Client: Which surface does this nanobody cover on its target, a KOW domain-containing protein from Micromonospora?

Target sequence: MAKVLPSVGDVVAVERHGRPGGGTVTAVDSIDGDTVVEVDVVGGDRYCCGPDEVTVVPAPAAGQRWRCLTDPSLVLVVESADGPLADCLTSAGRPVGSVILPGWYELLGGDL

Starting nanobody: EVQLVESGGGLVQAGGSLRLSCVASGITIDDRIMAWYRQPPGNERDWVATIQYVLAAYADSVKGRFTVSRDNAKNTLYLQMNSLEPEDTATYYCWDLFADIWGQGTLVTVSS

Consultant: It lies across the target's V96 to I100 strand, with R94 and P95 in the preceding loop. Nearby are nonpolar side chains such as L74, W104 and Y105, and the charged R19. Numbering runs sequentially along each chain, with no antibody scheme. All structures and outcomes here come from computation, not from experiment.

Client: What does I33T in CDR1 do?

Consultant: Predicted affinity is higher, and this design becomes the current lead. Isoleucine rests against the target's V99 and Y105, whereas the smaller, more polar threonine makes no lasting contact. The contacts alone don't explain the gain.

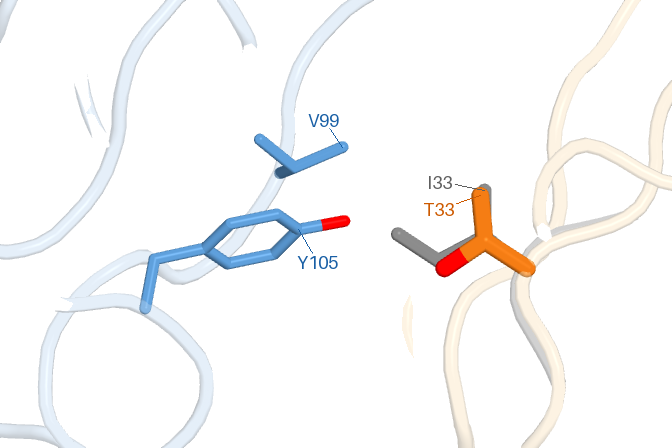
The I33T edit beside target V99 and Y105, with the old side chain gray, the new one orange and target residues blue. Dashes in these pictures mark polar contacts in a single prediction; a bond that most other predictions lack is treated as absent in the text.

Client: And T33I together with W95D and D100T in CDR3?

Consultant: That ranks worse than the current lead. The restored isoleucine meets the target's V99, W104 and Y105. Binder W95 lies against target T90, R94 and V96; aspartate trades this for a salt bridge to R94, while D100T gives up an existing one. New salt bridges elsewhere, from binder D30 and R32 to target R19 and D71, apparently don't compensate.

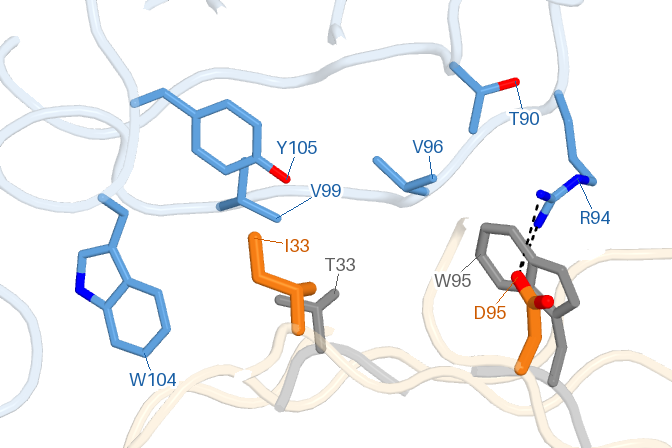
W95D and T33I with target T90, R94, V96, V99, W104 and Y105.

Client: What about L97V in CDR3?

Consultant: By the model, it is less likely to bind. Leucine sits against the target's L74 and L76, and with valine the complex cannot be placed reliably. The shorter side chain may fill that greasy patch less well.

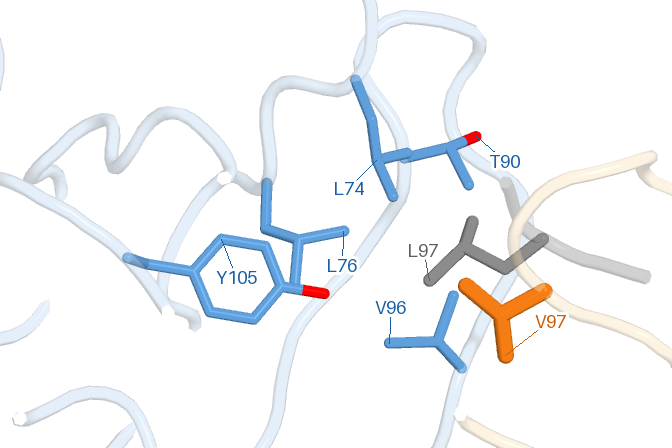
L97V among target L74, L76, T90, V96 and Y105.

Client: How does T50F in CDR2 fare?

Consultant: It is predicted to bind more weakly. Threonine touches the target's V96 and hydrogen-bonds to its backbone. Phenylalanine has no hydroxyl for that bond and is much bulkier, and no dependable binding mode emerges.

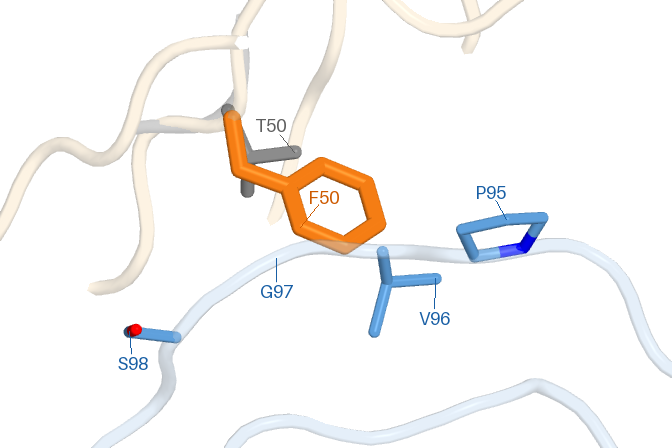
T50F laid onto the earlier design's pose, beside target P95, V96, G97 and S98.

Client: Suppose we combine Y53H and A57D in CDR2 with D100N.

Consultant: Predicted affinity is lower. In the current lead, Y53 leans on the target's R19 and W104, A57 touches target S98, and D100 pairs with target R94. The edits shrink a ring, add one charge and remove another. The variant's placement is uncertain, and no single edit can be blamed.

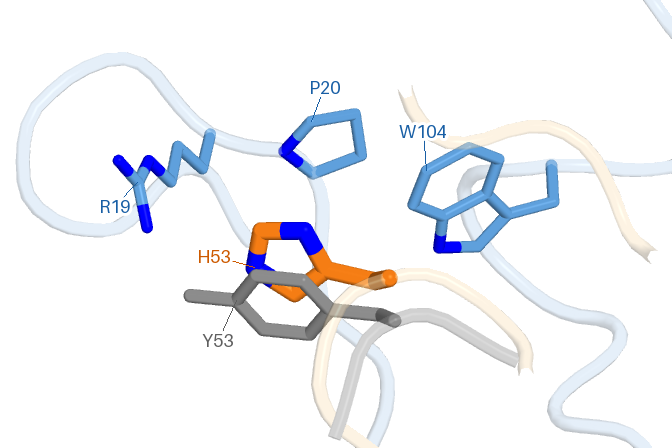
Y53H near target R19, P20 and W104.

Client: And T50Y?

Consultant: This design ranks far worse, with no trustworthy pose. Tyrosine has a hydroxyl, but at the far end of a ring, where it probably cannot replace threonine's short hydrogen bond to the target's V96 backbone.

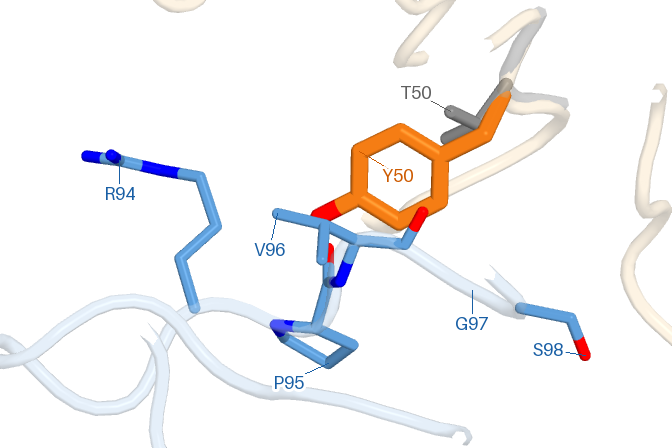
T50Y laid onto the earlier design's pose, beside target R94, P95, V96, G97 and S98.

Client: What happens with F98W in CDR3?

Consultant: The model makes it much less likely to bind. Phenylalanine lies against the target's D71 in the current lead, and with tryptophan no convincing complex forms. The larger ring may not fit beside that loop.

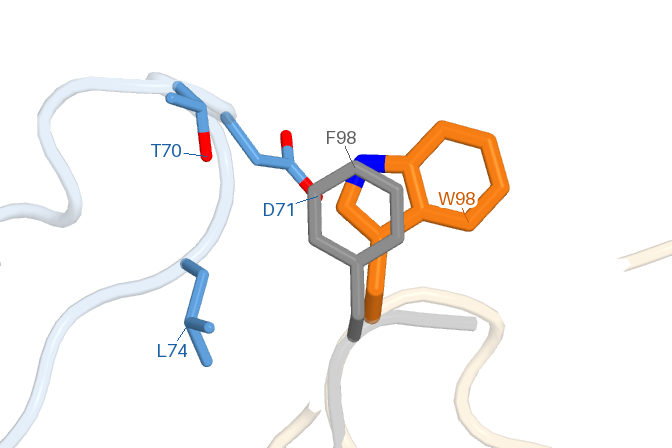
F98W laid onto the earlier design's pose, near target T70, D71 and L74.

Client: What does A57R do?

Consultant: It ranks about the same, so the current lead stays. Arginine touches the target's S98 just as alanine does. There seems to be room for a long side chain, but its charge finds no partner.

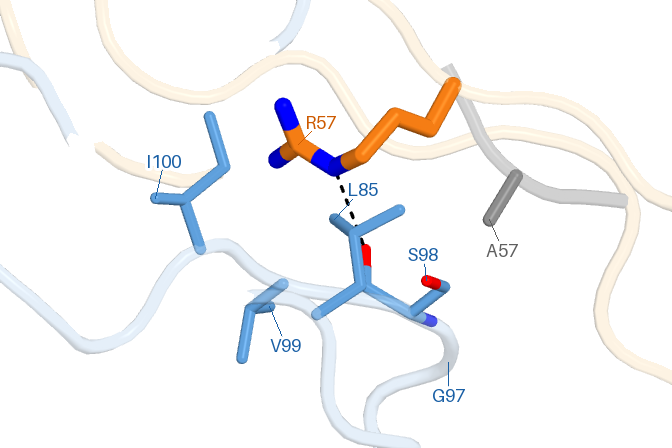
A57R with target L85, G97, S98, V99 and I100.

Client: How about T50E?

Consultant: The prediction is weaker binding. Threonine's hold on the target's V96 is gone, and the nanobody adopts a different pose, in which glutamate forms a salt bridge with target R19 and touches W104. That bridge belongs to another arrangement, so it adds nothing to the original interface.

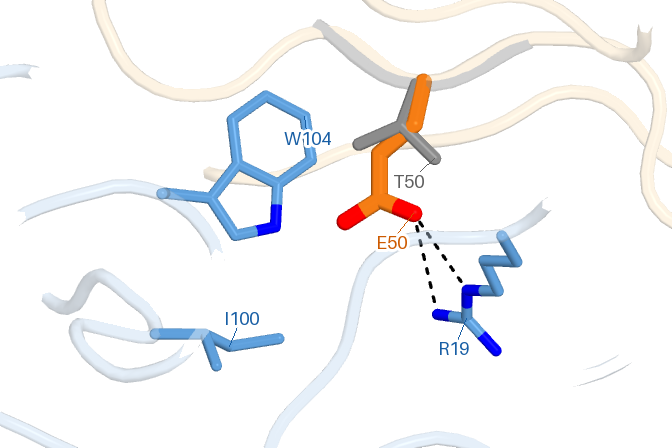
T50E with target R19, I100 and W104, the old binder laid onto the new pose.

Client: And A57T?

Consultant: It is predicted to bind more tightly, and the current lead now carries I33T and A57T. Threonine keeps alanine's contact with the target's S98 and adds a hydrogen bond to its backbone. That likely explains the gain, since neither alanine nor arginine makes this bond.

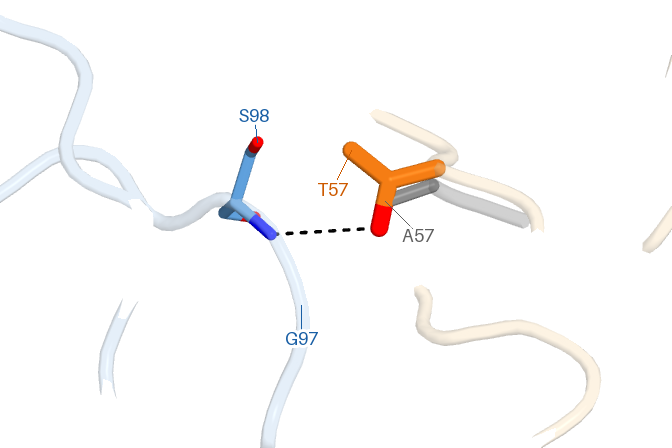
A57T beside target G97 and S98.

Client: What about D31N in CDR1, with Y53I and V54I in CDR2?

Consultant: Together they rank worse. Isoleucine at 53 still touches the target's R19 and W104 but loses tyrosine's hydrogen bond to R19. D31 only grazes those two residues, and asparagine grazes just W104. V54I loses a faint contact with target G43. The missing hydrogen bond is a plausible cause, though it isn't isolated.

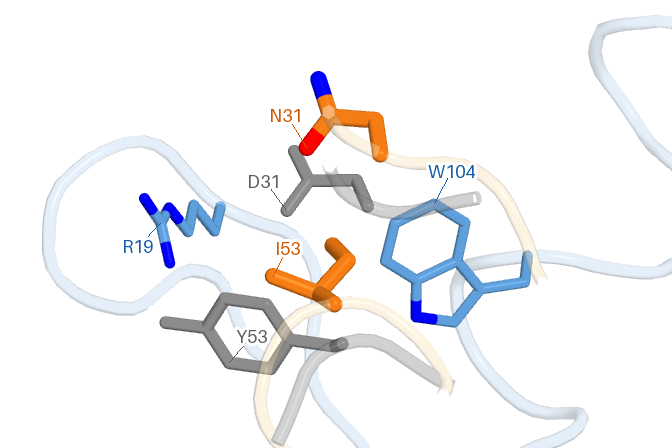
Y53I and D31N near target R19 and W104.

Client: How do Q52D in CDR2, Y53N and L97I do together?

Consultant: Predicted affinity is much lower, and the pose is unresolved. In the current lead, Q52 lies along the target's V99 and I100 and hydrogen-bonds to the I100 backbone, which the shorter aspartate may not reach. Y53N removes the ring against target R19 and W104, and L97I reshapes the side chain facing target L74 and L76. Any of these could contribute.

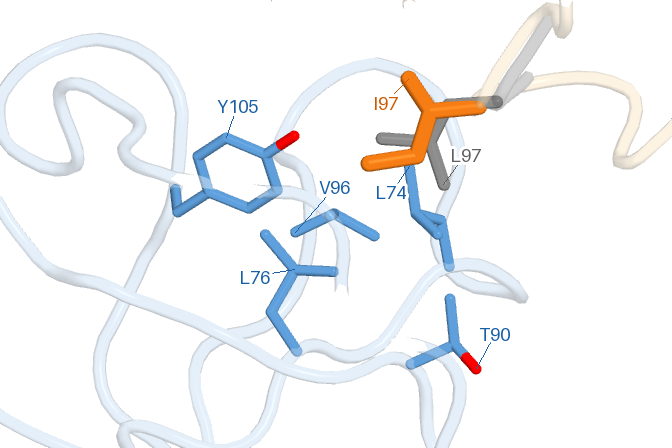
L97I among target L74, L76, T90, V96 and Y105.

Client: And Q52L and L55V in CDR2, with W95N?

Consultant: This one is predicted to bind far more weakly. Leucine at 52 touches the target's W104 but loses V99 and I100, backbone bond included. Valine at 55 keeps leucine's partners, target V42 and I100. Asparagine at 95 hydrogen-bonds to target R94, replacing tryptophan's broad contact with T90 and R94. Binder T33, Y37 and W47 also gain hydrogen bonds, which apparently don't offset the losses.

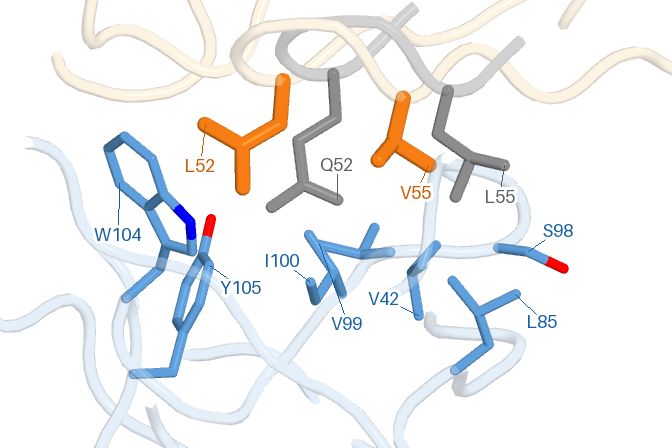
Q52L and L55V with target V42, L85, S98, V99, I100, W104 and Y105.

Client: What does L97V do now that A57T is present?

Consultant: It again ranks worse than the current lead. This time there is a pose to read: valine keeps the target's L74 and exchanges L76 for V96, while binder F98 picks up target D71. Losing the reach to L76 may be the cost here.

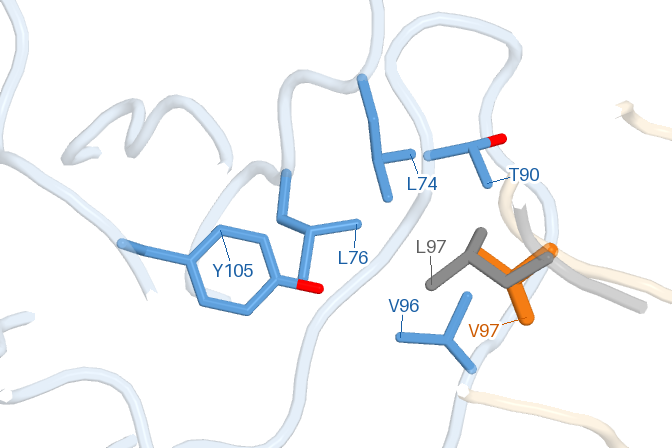
L97V in the A57T background, with target L74, L76, T90, V96 and Y105.

Client: What about L55A?

Consultant: Predicted affinity is lower. Leucine nestles against the target's V42 and I100, while alanine only brushes V42, G43 and I100. A methyl group is probably too small to cover this nonpolar spot.

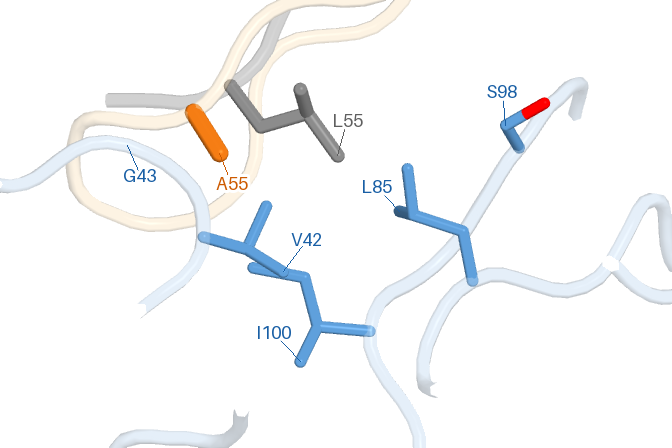
L55A with target V42, G43, L85, S98 and I100.

Client: And Y53K?

Consultant: It is far less likely to bind, by the model, which finds no reliable placement. Tyrosine lies against the target's R19 and W104 and hydrogen-bonds to R19. Lysine removes the ring and would bring a positive charge near that arginine, so lost packing and repulsion may both matter.

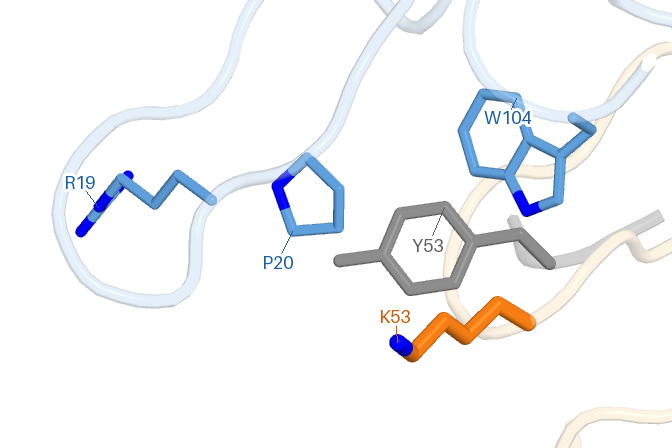
Y53K near target R19, P20 and W104.

Client: How do T50S, L97V and F98N fare together?

Consultant: They rank better, and all three pass into the current lead. Serine keeps the hydrogen bond to the target's V96 backbone. Valine again exchanges target L76 for V96 while keeping L74. Phenylalanine at 98 touches target C68 and L74; asparagine instead touches L74 and D71 and hydrogen-bonds to D71. Binder L55 also shifts from target V42 to V99. Since L97V alone ranks worse, the gain presumably comes from the other edits or from the combination.

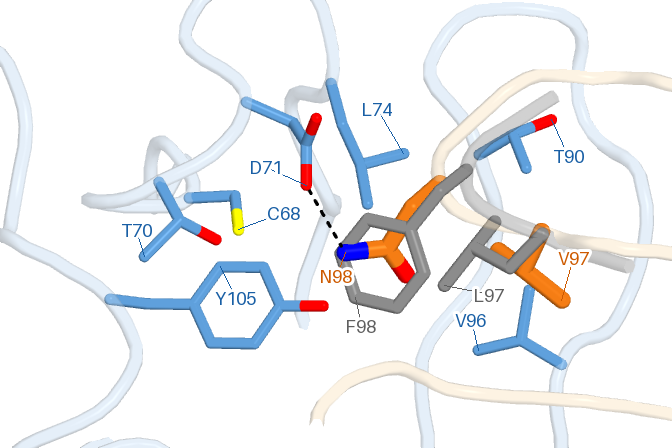
F98N and L97V with target C68, T70, D71, L74, T90, V96 and Y105.

Client: Which design is best overall?

Consultant: The one carrying I33T, T50S, A57T, L97V and F98N. It ranks far better than the start, though its predicted interface is only moderately confident.

Its sequence: EVQLVESGGGLVQAGGSLRLSCVASGITIDDRTMAWYRQPPGNERDWVASIQYVLATYADSVKGRFTVSRDNAKNTLYLQMNSLEPEDTATYYCWDVNADIWGQGTLVTVSS

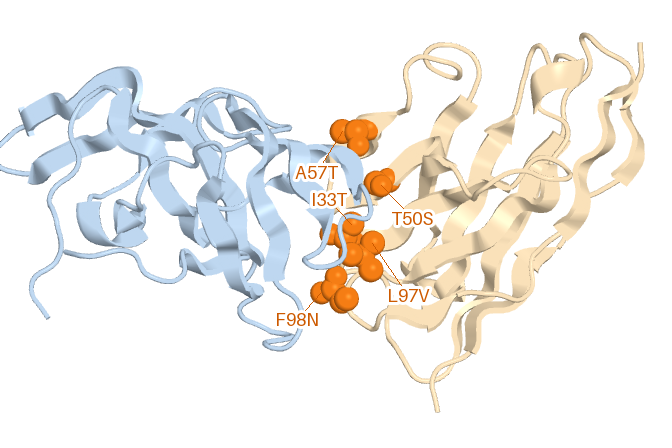
The whole final complex, with the target pale blue, the binder pale orange and side chains that differ from the start as orange spheres.

Client: So what does this target want from a binder?

Consultant: The predictions favor hydrogen bonds to the exposed backbone of its central strand: binder serine or threonine at 50 for target V96, threonine at 57 for S98, and glutamine at 52 for I100. Around these they favor broad side chains, with binder Y53 against target R19 and W104, L55 over I100, and W95 across T90, R94 and V96. Framework Y37, W47 and W102 cover the target's R94 to G97 stretch throughout the starting and best designs, though none is edited.

At the edges, the binder does better with threonine than isoleucine at 33. A nonpolar residue at 97 meets target L74, and asparagine at 98 suits target D71, but valine at 97 and that asparagine are supported only together with serine at 50.

The predictions argue against aromatic rings or glutamate at binder position 50, tryptophan at 98, lysine at 53 and alanine at 55. Designs that give up Q52 or W95 also rank worse, although always alongside other edits, and new salt bridges don't rescue designs that lose established contacts.